# Mutating a nanobody against a DUF3990 domain-containing protein

The target was a DUF3990 domain-containing protein from the FCB group, possibly a single domain of it: MLTLYHGSQMSVPQPKAKAGRKNLDFGPGFYLTKIRKQAEDWANVMAGRKGRNAEAVLNTYQFDMDRAIADNVRIMSFPTYDLEWLDYVVDCRRGKDYSNEYDIVEGGVANDNVIDTVEDYEKGIITAEQALGQLRYKKVNHQLCILNQVVIDKYLTYIESSVLESEEDKL

The starting binder was a 117-residue nanobody: EVQLVESGGGLVQPGGSLTLSCAASGFTVSSILMAWYRQAPGKKRELVAFINSEGNIHYMDSVKGRFTISRDNAKNSVYLQMNSLRAEDTAVYYCAAFDSSIFSMSWGQGTLVTVSS

A model of the two together, with the target as the first chain:
Amino acid sequence: MLTLYHGSQMSVPQPKAKAGRKNLDFGPGFYLTKIRKQAEDWANVMAGRKGRNAEAVLNTYQFDMDRAIADNVRIMSFPTYDLEWLDYVVDCRRGKDYSNEYDIVEGGVANDNVIDTVEDYEKGIITAEQALGQLRYKKVNHQLCILNQVVIDKYLTYIESSVLESEEDKL
Amino acid sequence: EVQLVESGGGLVQPGGSLTLSCAASGFTVSSILMAWYRQAPGKKRELVAFINSEGNIHYMDSVKGRFTISRDNAKNSVYLQMNSLRAEDTAVYYCAAFDSSIFSMSWGQGTLVTVSS
Repeated sequence: MLTLYHGSQMSVPQPKAKAGRKNLDFGPGFYLTKIRKQAEDWANVMAGRKGRNAEAVLNTYQFDMDRAIADNVRIMSFPTYDLEWLDYVVDCRRGKDYSNEYDIVEGGVANDNVIDTVEDYEKGIITAEQALGQLRYKKVNHQLCILNQVVIDKYLTYIESSVLESEEDKL
Repeated sequence: EVQLVESGGGLVQPGGSLTLSCAASGFTVSSILMAWYRQAPGKKRELVAFINSEGNIHYMDSVKGRFTISRDNAKNSVYLQMNSLRAEDTAVYYCAAFDSSIFSMSWGQGTLVTVSS
């Protein structure tokens, strides 16, 4: 069993792969992280955007990885910011839906540190070699996206949600 | 660097037996899920068996009772004992390691098993 986290503004006991959220990195899906702090930070960012009465909620799940492997769940992993990752992200930004090819995609976040490089490559302003040169020394912060609802329903089990204390409350 | 080296493939008659070996380096075989996959000509690669870090074992239905996966932690190796071999078992067999901490699969180069009269 693998523990995964999802930061949001509400308890998500029944996550949906296609709940209408725009997702930038790997397209539509349910986004999770193995890193609790990363999910907490995202929940706090979302609460800040929604104002004082919005809550930051950490959702915790267990994923049955052994059974997913036994059932041949299709996994794409990008261990680095390489050309395959870059082209995949650009394809998804252009509307490509990879849910027919993969069930789970794992790889680096296109955060503020790398998004300009991704956009410049997408627009043709820089070459692939120039983009890879810019990405070479960037720390990769990983996320996991479940593209298909069947995988969520079979292998992802909701454990709990907790409301996070605001940064104000901690002071 | 993670490396997986398979051995033990060859030609065998129907009803025969082979033992495949997978020597691992760069990680400890007891710490992660170790698996055998196979790919017959013109077919998709399919899971044959795995043993996870807790020692739990899974077999695909068509090999249950004929194949046995095992792990030797002292030799940092994983084995597939194949008994009662059939023509449909002919394939390239791959050792694989799945590290769930980084969500990554590593593959060996494969060893050919041919079951023929």

All structures and outcomes here are model predictions rather than measurements. Numbering is sequential along each chain, with no antibody scheme applied.

The site combined a helical patch (target M65, D66, I69 and A70) with strands bearing target L2, I75, I104, E106 and L144. Binder L33, L47, F50, N52, H58 and F98 met the helix, while binder F103 reached the strands. Below, residues are the binder's unless marked as the target's, and the baseline is the best design so far.

## F50I + S100G

F50 in CDR2 rested against target D66 and A70, while S100 in CDR3 grazed target L2 and K34. With isoleucine and glycine in their places, predicted binding was sharply reduced, and no reliable pose emerged. Losing a flat ring against the helix or loosening CDR3 could each have been responsible.

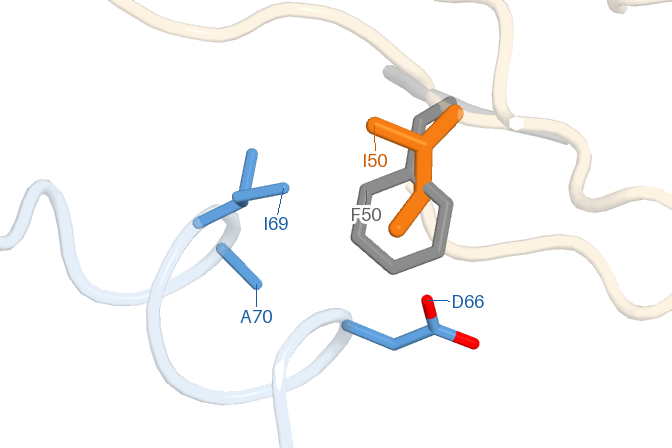
F50I beside target D66, I69 and A70, with the old side chain gray, the new one orange and target residues blue. These views use one predicted model apiece and draw its polar contacts as dashes; the text counts only contacts that most of the models share.

## L33K

L33 in CDR1 lay against target D66. Changing it to lysine was predicted to be very damaging. The model could not place the binder confidently. Despite the nearby acid, the likely problem was partly burying a charge where leucine had provided nonpolar packing.

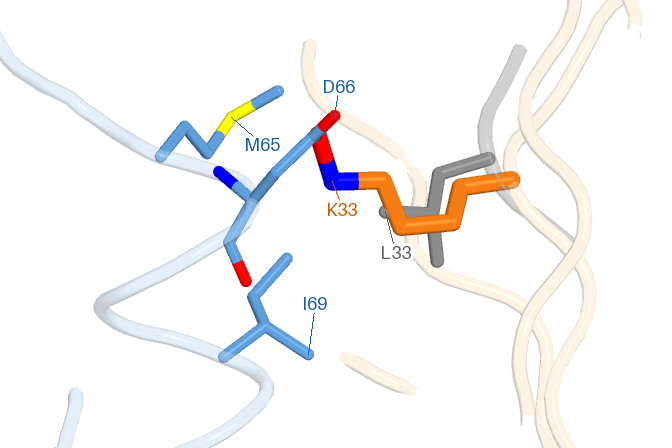
L33K near target M65, D66 and I69.

## S100A + M105L

In CDR3, S100 only brushed target L2 and K34, and M105 had no stable contact. The alanine and leucine pair ranked higher and became the baseline. L105 now packed against target I75, while A100 just reached target L2. The new hydrophobic contact was the likelier explanation, though neither mutation was tried alone.

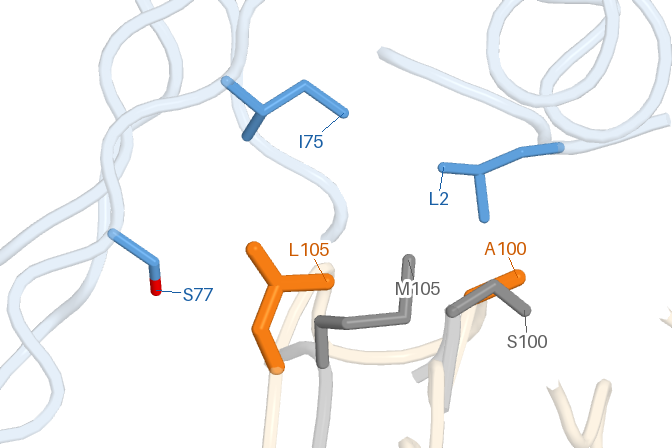
M105L and S100A with target L2, I75 and S77.

## L33H + F103K

In this baseline, L33 touched target I69, and F103 in CDR3 sat among target L2, F63, M65, I104, E106 and L144. Introducing histidine and lysine made the variant far less likely to bind, by the model. Its pose was uncertain. Lysine probably suited that mostly hydrophobic pocket poorly, although histidine may also have contributed.

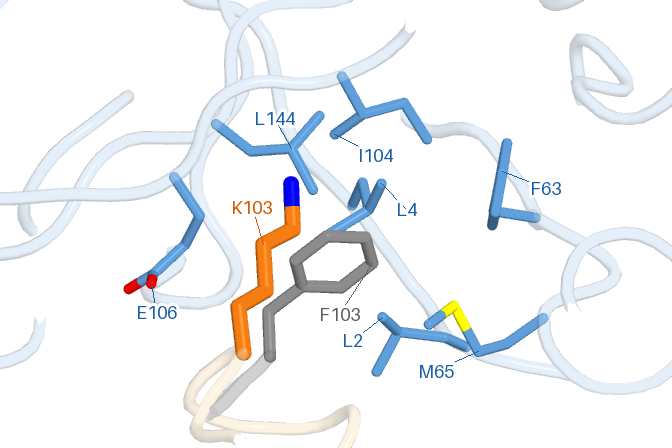
F103K overlaid on the earlier pose, among target L2, L4, F63, M65, I104, E106 and L144.

## N52R

N52 in CDR2 hydrogen-bonded to target D66. Arginine here ranked far lower and left no dependable pose. Although arginine can pair with aspartate, it was probably too long for a spacing that suited asparagine.

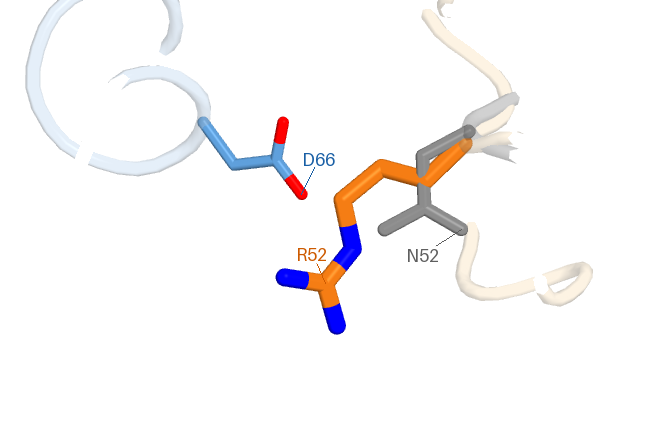
N52R overlaid on the earlier pose, beside target D66.

## F103L + L105T

This variant put leucine in the pocket held by F103, and threonine where L105 met target I75. Predicted binding was greatly reduced, with no convincing placement. Both mutations removed nonpolar surface from CDR3, so an underfilled pocket, poorer strand packing or both could explain it.

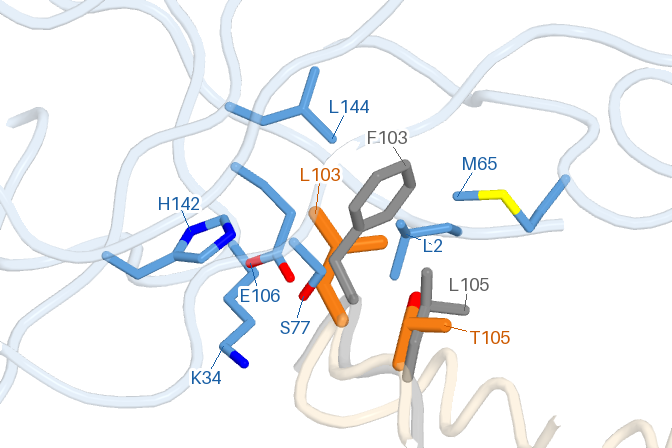
F103L and L105T with target L2, K34, M65, S77, E106, H142 and L144.

## I32V + H58Y

I32 in CDR1 had no lasting contact, and H58 in CDR2 leaned on target A70. Valine and tyrosine together were predicted to be highly damaging. No trustworthy pose resulted. The larger tyrosine may have crowded the helix, but an indirect effect of valine on CDR1 remained possible.

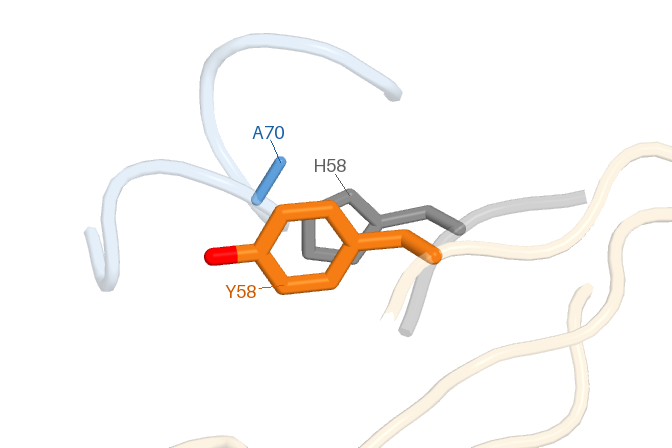
H58Y next to target A70.

## L33N + N52H

Both positions faced the helix, where L33 contacted target I69 and N52 bonded to target D66. The asparagine and histidine combination ranked far below the baseline and had no clear pose. It plausibly disturbed a hydrophobic contact and a hydrogen bond at once.

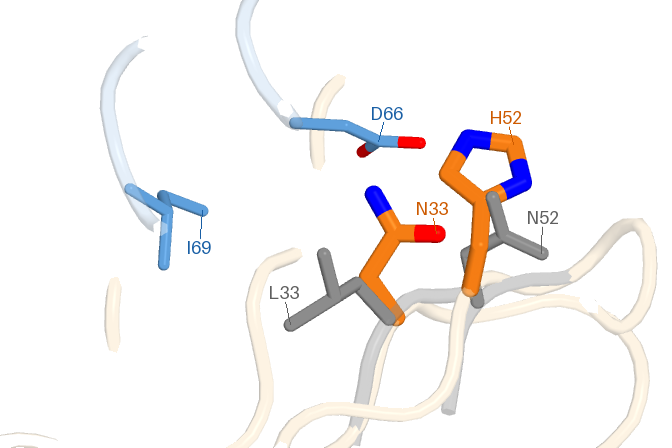
N52H and L33N overlaid on the earlier pose, with target D66 and I69.

## S101D + F103W

In CDR3, S101 skimmed target K34, and F103 occupied the pocket. With aspartate and tryptophan, the model judged binding much less likely and could not settle on a pose. Tryptophan may have been too bulky, or aspartate may have been repelled by target E106.

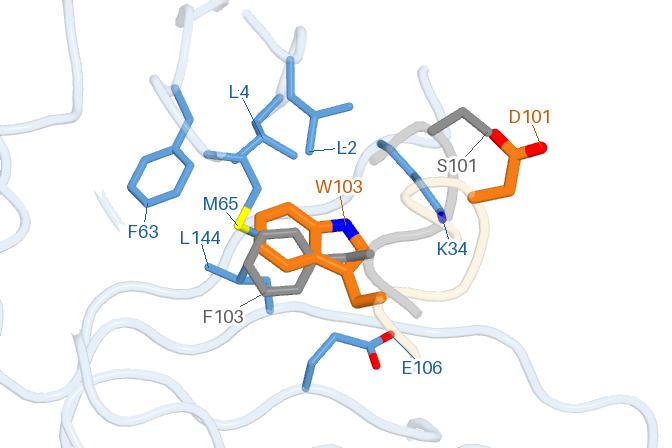
F103W and S101D with target L2, L4, K34, F63, M65, E106 and L144.

## F98S + S101L

F98 in CDR3 pressed on target I69, while S101 lightly touched target K34. Serine and leucine were predicted to be tolerated, ranking about level, so the baseline stayed.

S98 had no stable contact, but L101 packed against target F78, P79 and E106. I102 gained contacts with target L2 and M65, plus a backbone hydrogen bond to target E106. Meanwhile, L33 lost target I69 and F103 lost target L2. The gains and losses apparently offset each other.

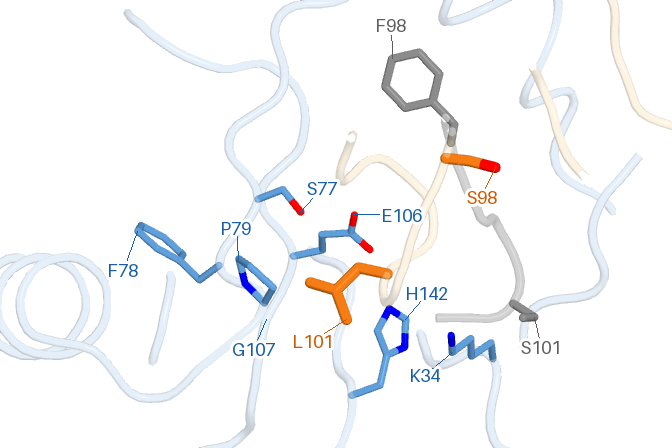
S101L and F98S, with the old binder overlaid on the new pose, near target K34, S77, F78, P79, E106, G107 and H142.

## L33R

Arginine replaced the leucine lying against target I69. Predicted binding was steeply reduced, and the pose became unreliable. As with lysine, a long charged side chain seemed a poor substitute for compact hydrophobic packing.

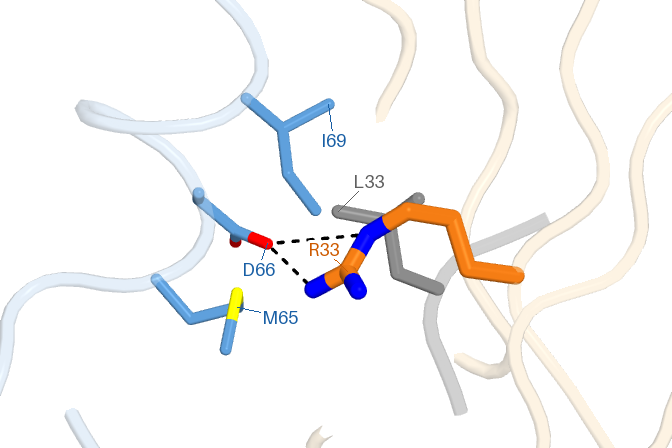
L33R near target M65, D66 and I69.

## N52H

Here histidine alone replaced the asparagine bonded to target D66. The variant ranked far lower, without a credible pose. Histidine can donate a hydrogen bond, but its ring probably could not match the small amide's geometry. This mutation could by itself have accounted for the L33N + N52H result.

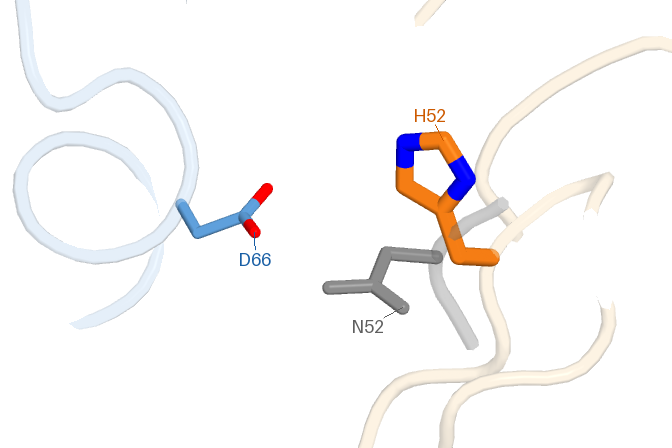
N52H beside target D66.

## I102V + S104R

Flanking F103, I102 rested on target K34 and S104 grazed target S77. Valine and arginine improved predicted binding, and both were carried forward. R104 packed against target P79 and hydrogen-bonded to target H142, while V102 only brushed target K34 and E106. Arginine's reach and polar tip probably helped, though its effect was not isolated.

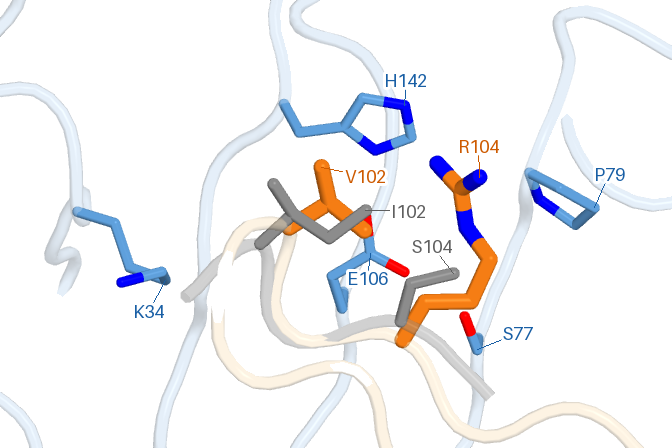
S104R and I102V with target K34, S77, P79, E106 and H142.

## L33D + F98E

L33 touched target I69, and F98 covered target M65 and I69. Making both acidic was predicted to be severely damaging. The binder could not be placed with confidence. Carboxylates would likely be costly to bury on this nonpolar patch, especially near target D66.

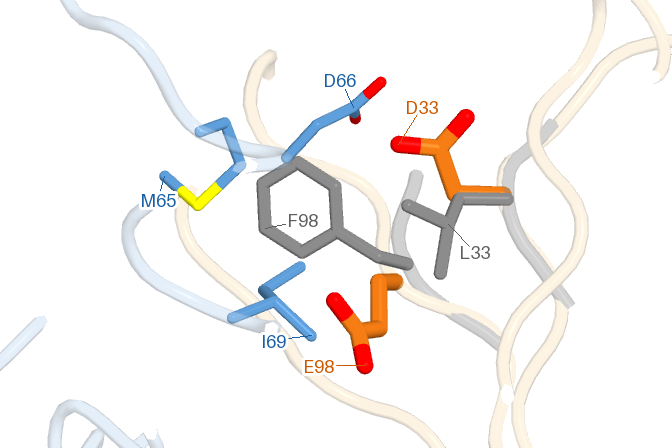
F98E and L33D overlaid on the earlier pose, with target M65, D66 and I69.

## V102T + R104S

V102 made glancing contact with target K34 and E106, while R104 engaged target P79 and H142. With threonine and the original serine, the variant ranked lower.

T102 scarcely reached target E106 and H142, and S104 only skimmed target S77. Framework K44 no longer sat near the like-charged target R74, but losing the arginine's contacts probably outweighed that relief.

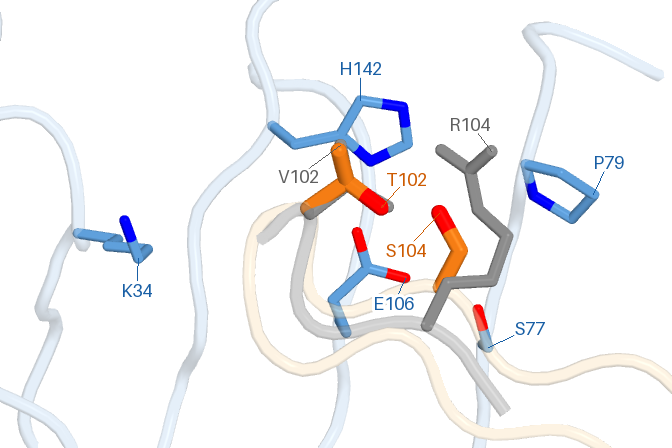
R104S and V102T with target K34, S77, P79, E106 and H142.

## I32F

I32 in CDR1 made no consistent contact with the target. Phenylalanine was predicted to be advantageous and joined the baseline. F32 had no stable contact either, but F98 and A100 now packed against target L2, and F103 against target L4. The ring may have repositioned CDR3 indirectly, though the contacts did not show how.

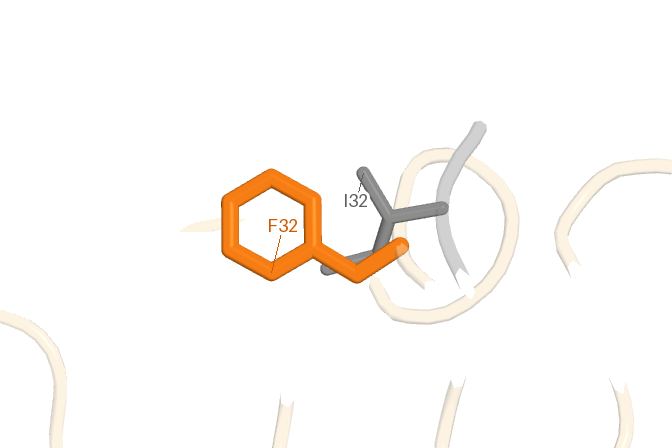
I32F, with no target residue close enough to be drawn.

## The final design

The best design carried I32F + S100A + I102V + S104R + M105L: EVQLVESGGGLVQPGGSLTLSCAASGFTVSSFLMAWYRQAPGKKRELVAFINSEGNIHYMDSVKGRFTISRDNAKNSVYLQMNSLRAEDTAVYYCAAFDASVFRLSWGQGTLVTVSS

It ranked far higher than the start, with a confidently predicted interface. In it, R104 also formed a salt bridge with target E106, and backbone hydrogen bonds linked L47 to target N72 and L105 to target S77. K44 remained near target R74.

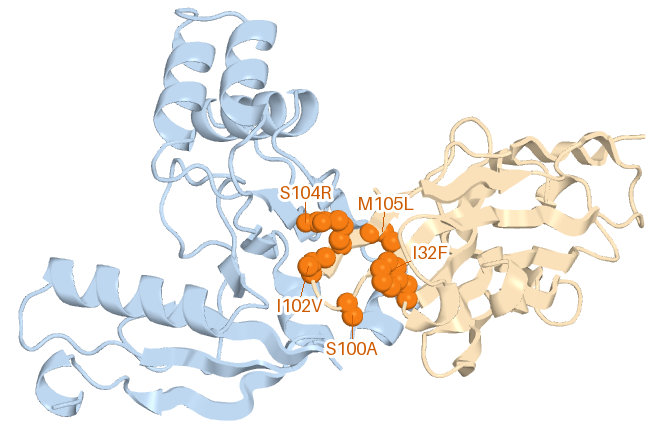
The final complex, with the target pale blue, the binder pale orange and side chains that differ from the start as orange spheres.

## What this target wants from a binder

Along the helix, the predictions favored leucine at 33 against target I69 and a short amide at 52 for target D66, both supported by single mutations. They also favored keeping the rings of F50 and H58, although each was changed only alongside another mutation. Framework L47 covered target I69 and A70 but was never varied.

On the strands, the favored arrangement was F103 in the hydrophobic pocket, L105 on target I75, and a long, positive R104 reaching target P79, E106 and H142, all inferred from paired mutations. Phenylalanine at 32 helped without direct contact, while F98 could give way to serine when accompanied by S101L.

The predictions argued against charged or polar residues at 33 and bulkier ones at 52, even where pairing with target D66 looked possible. Every variant that replaced F103 also ranked far lower.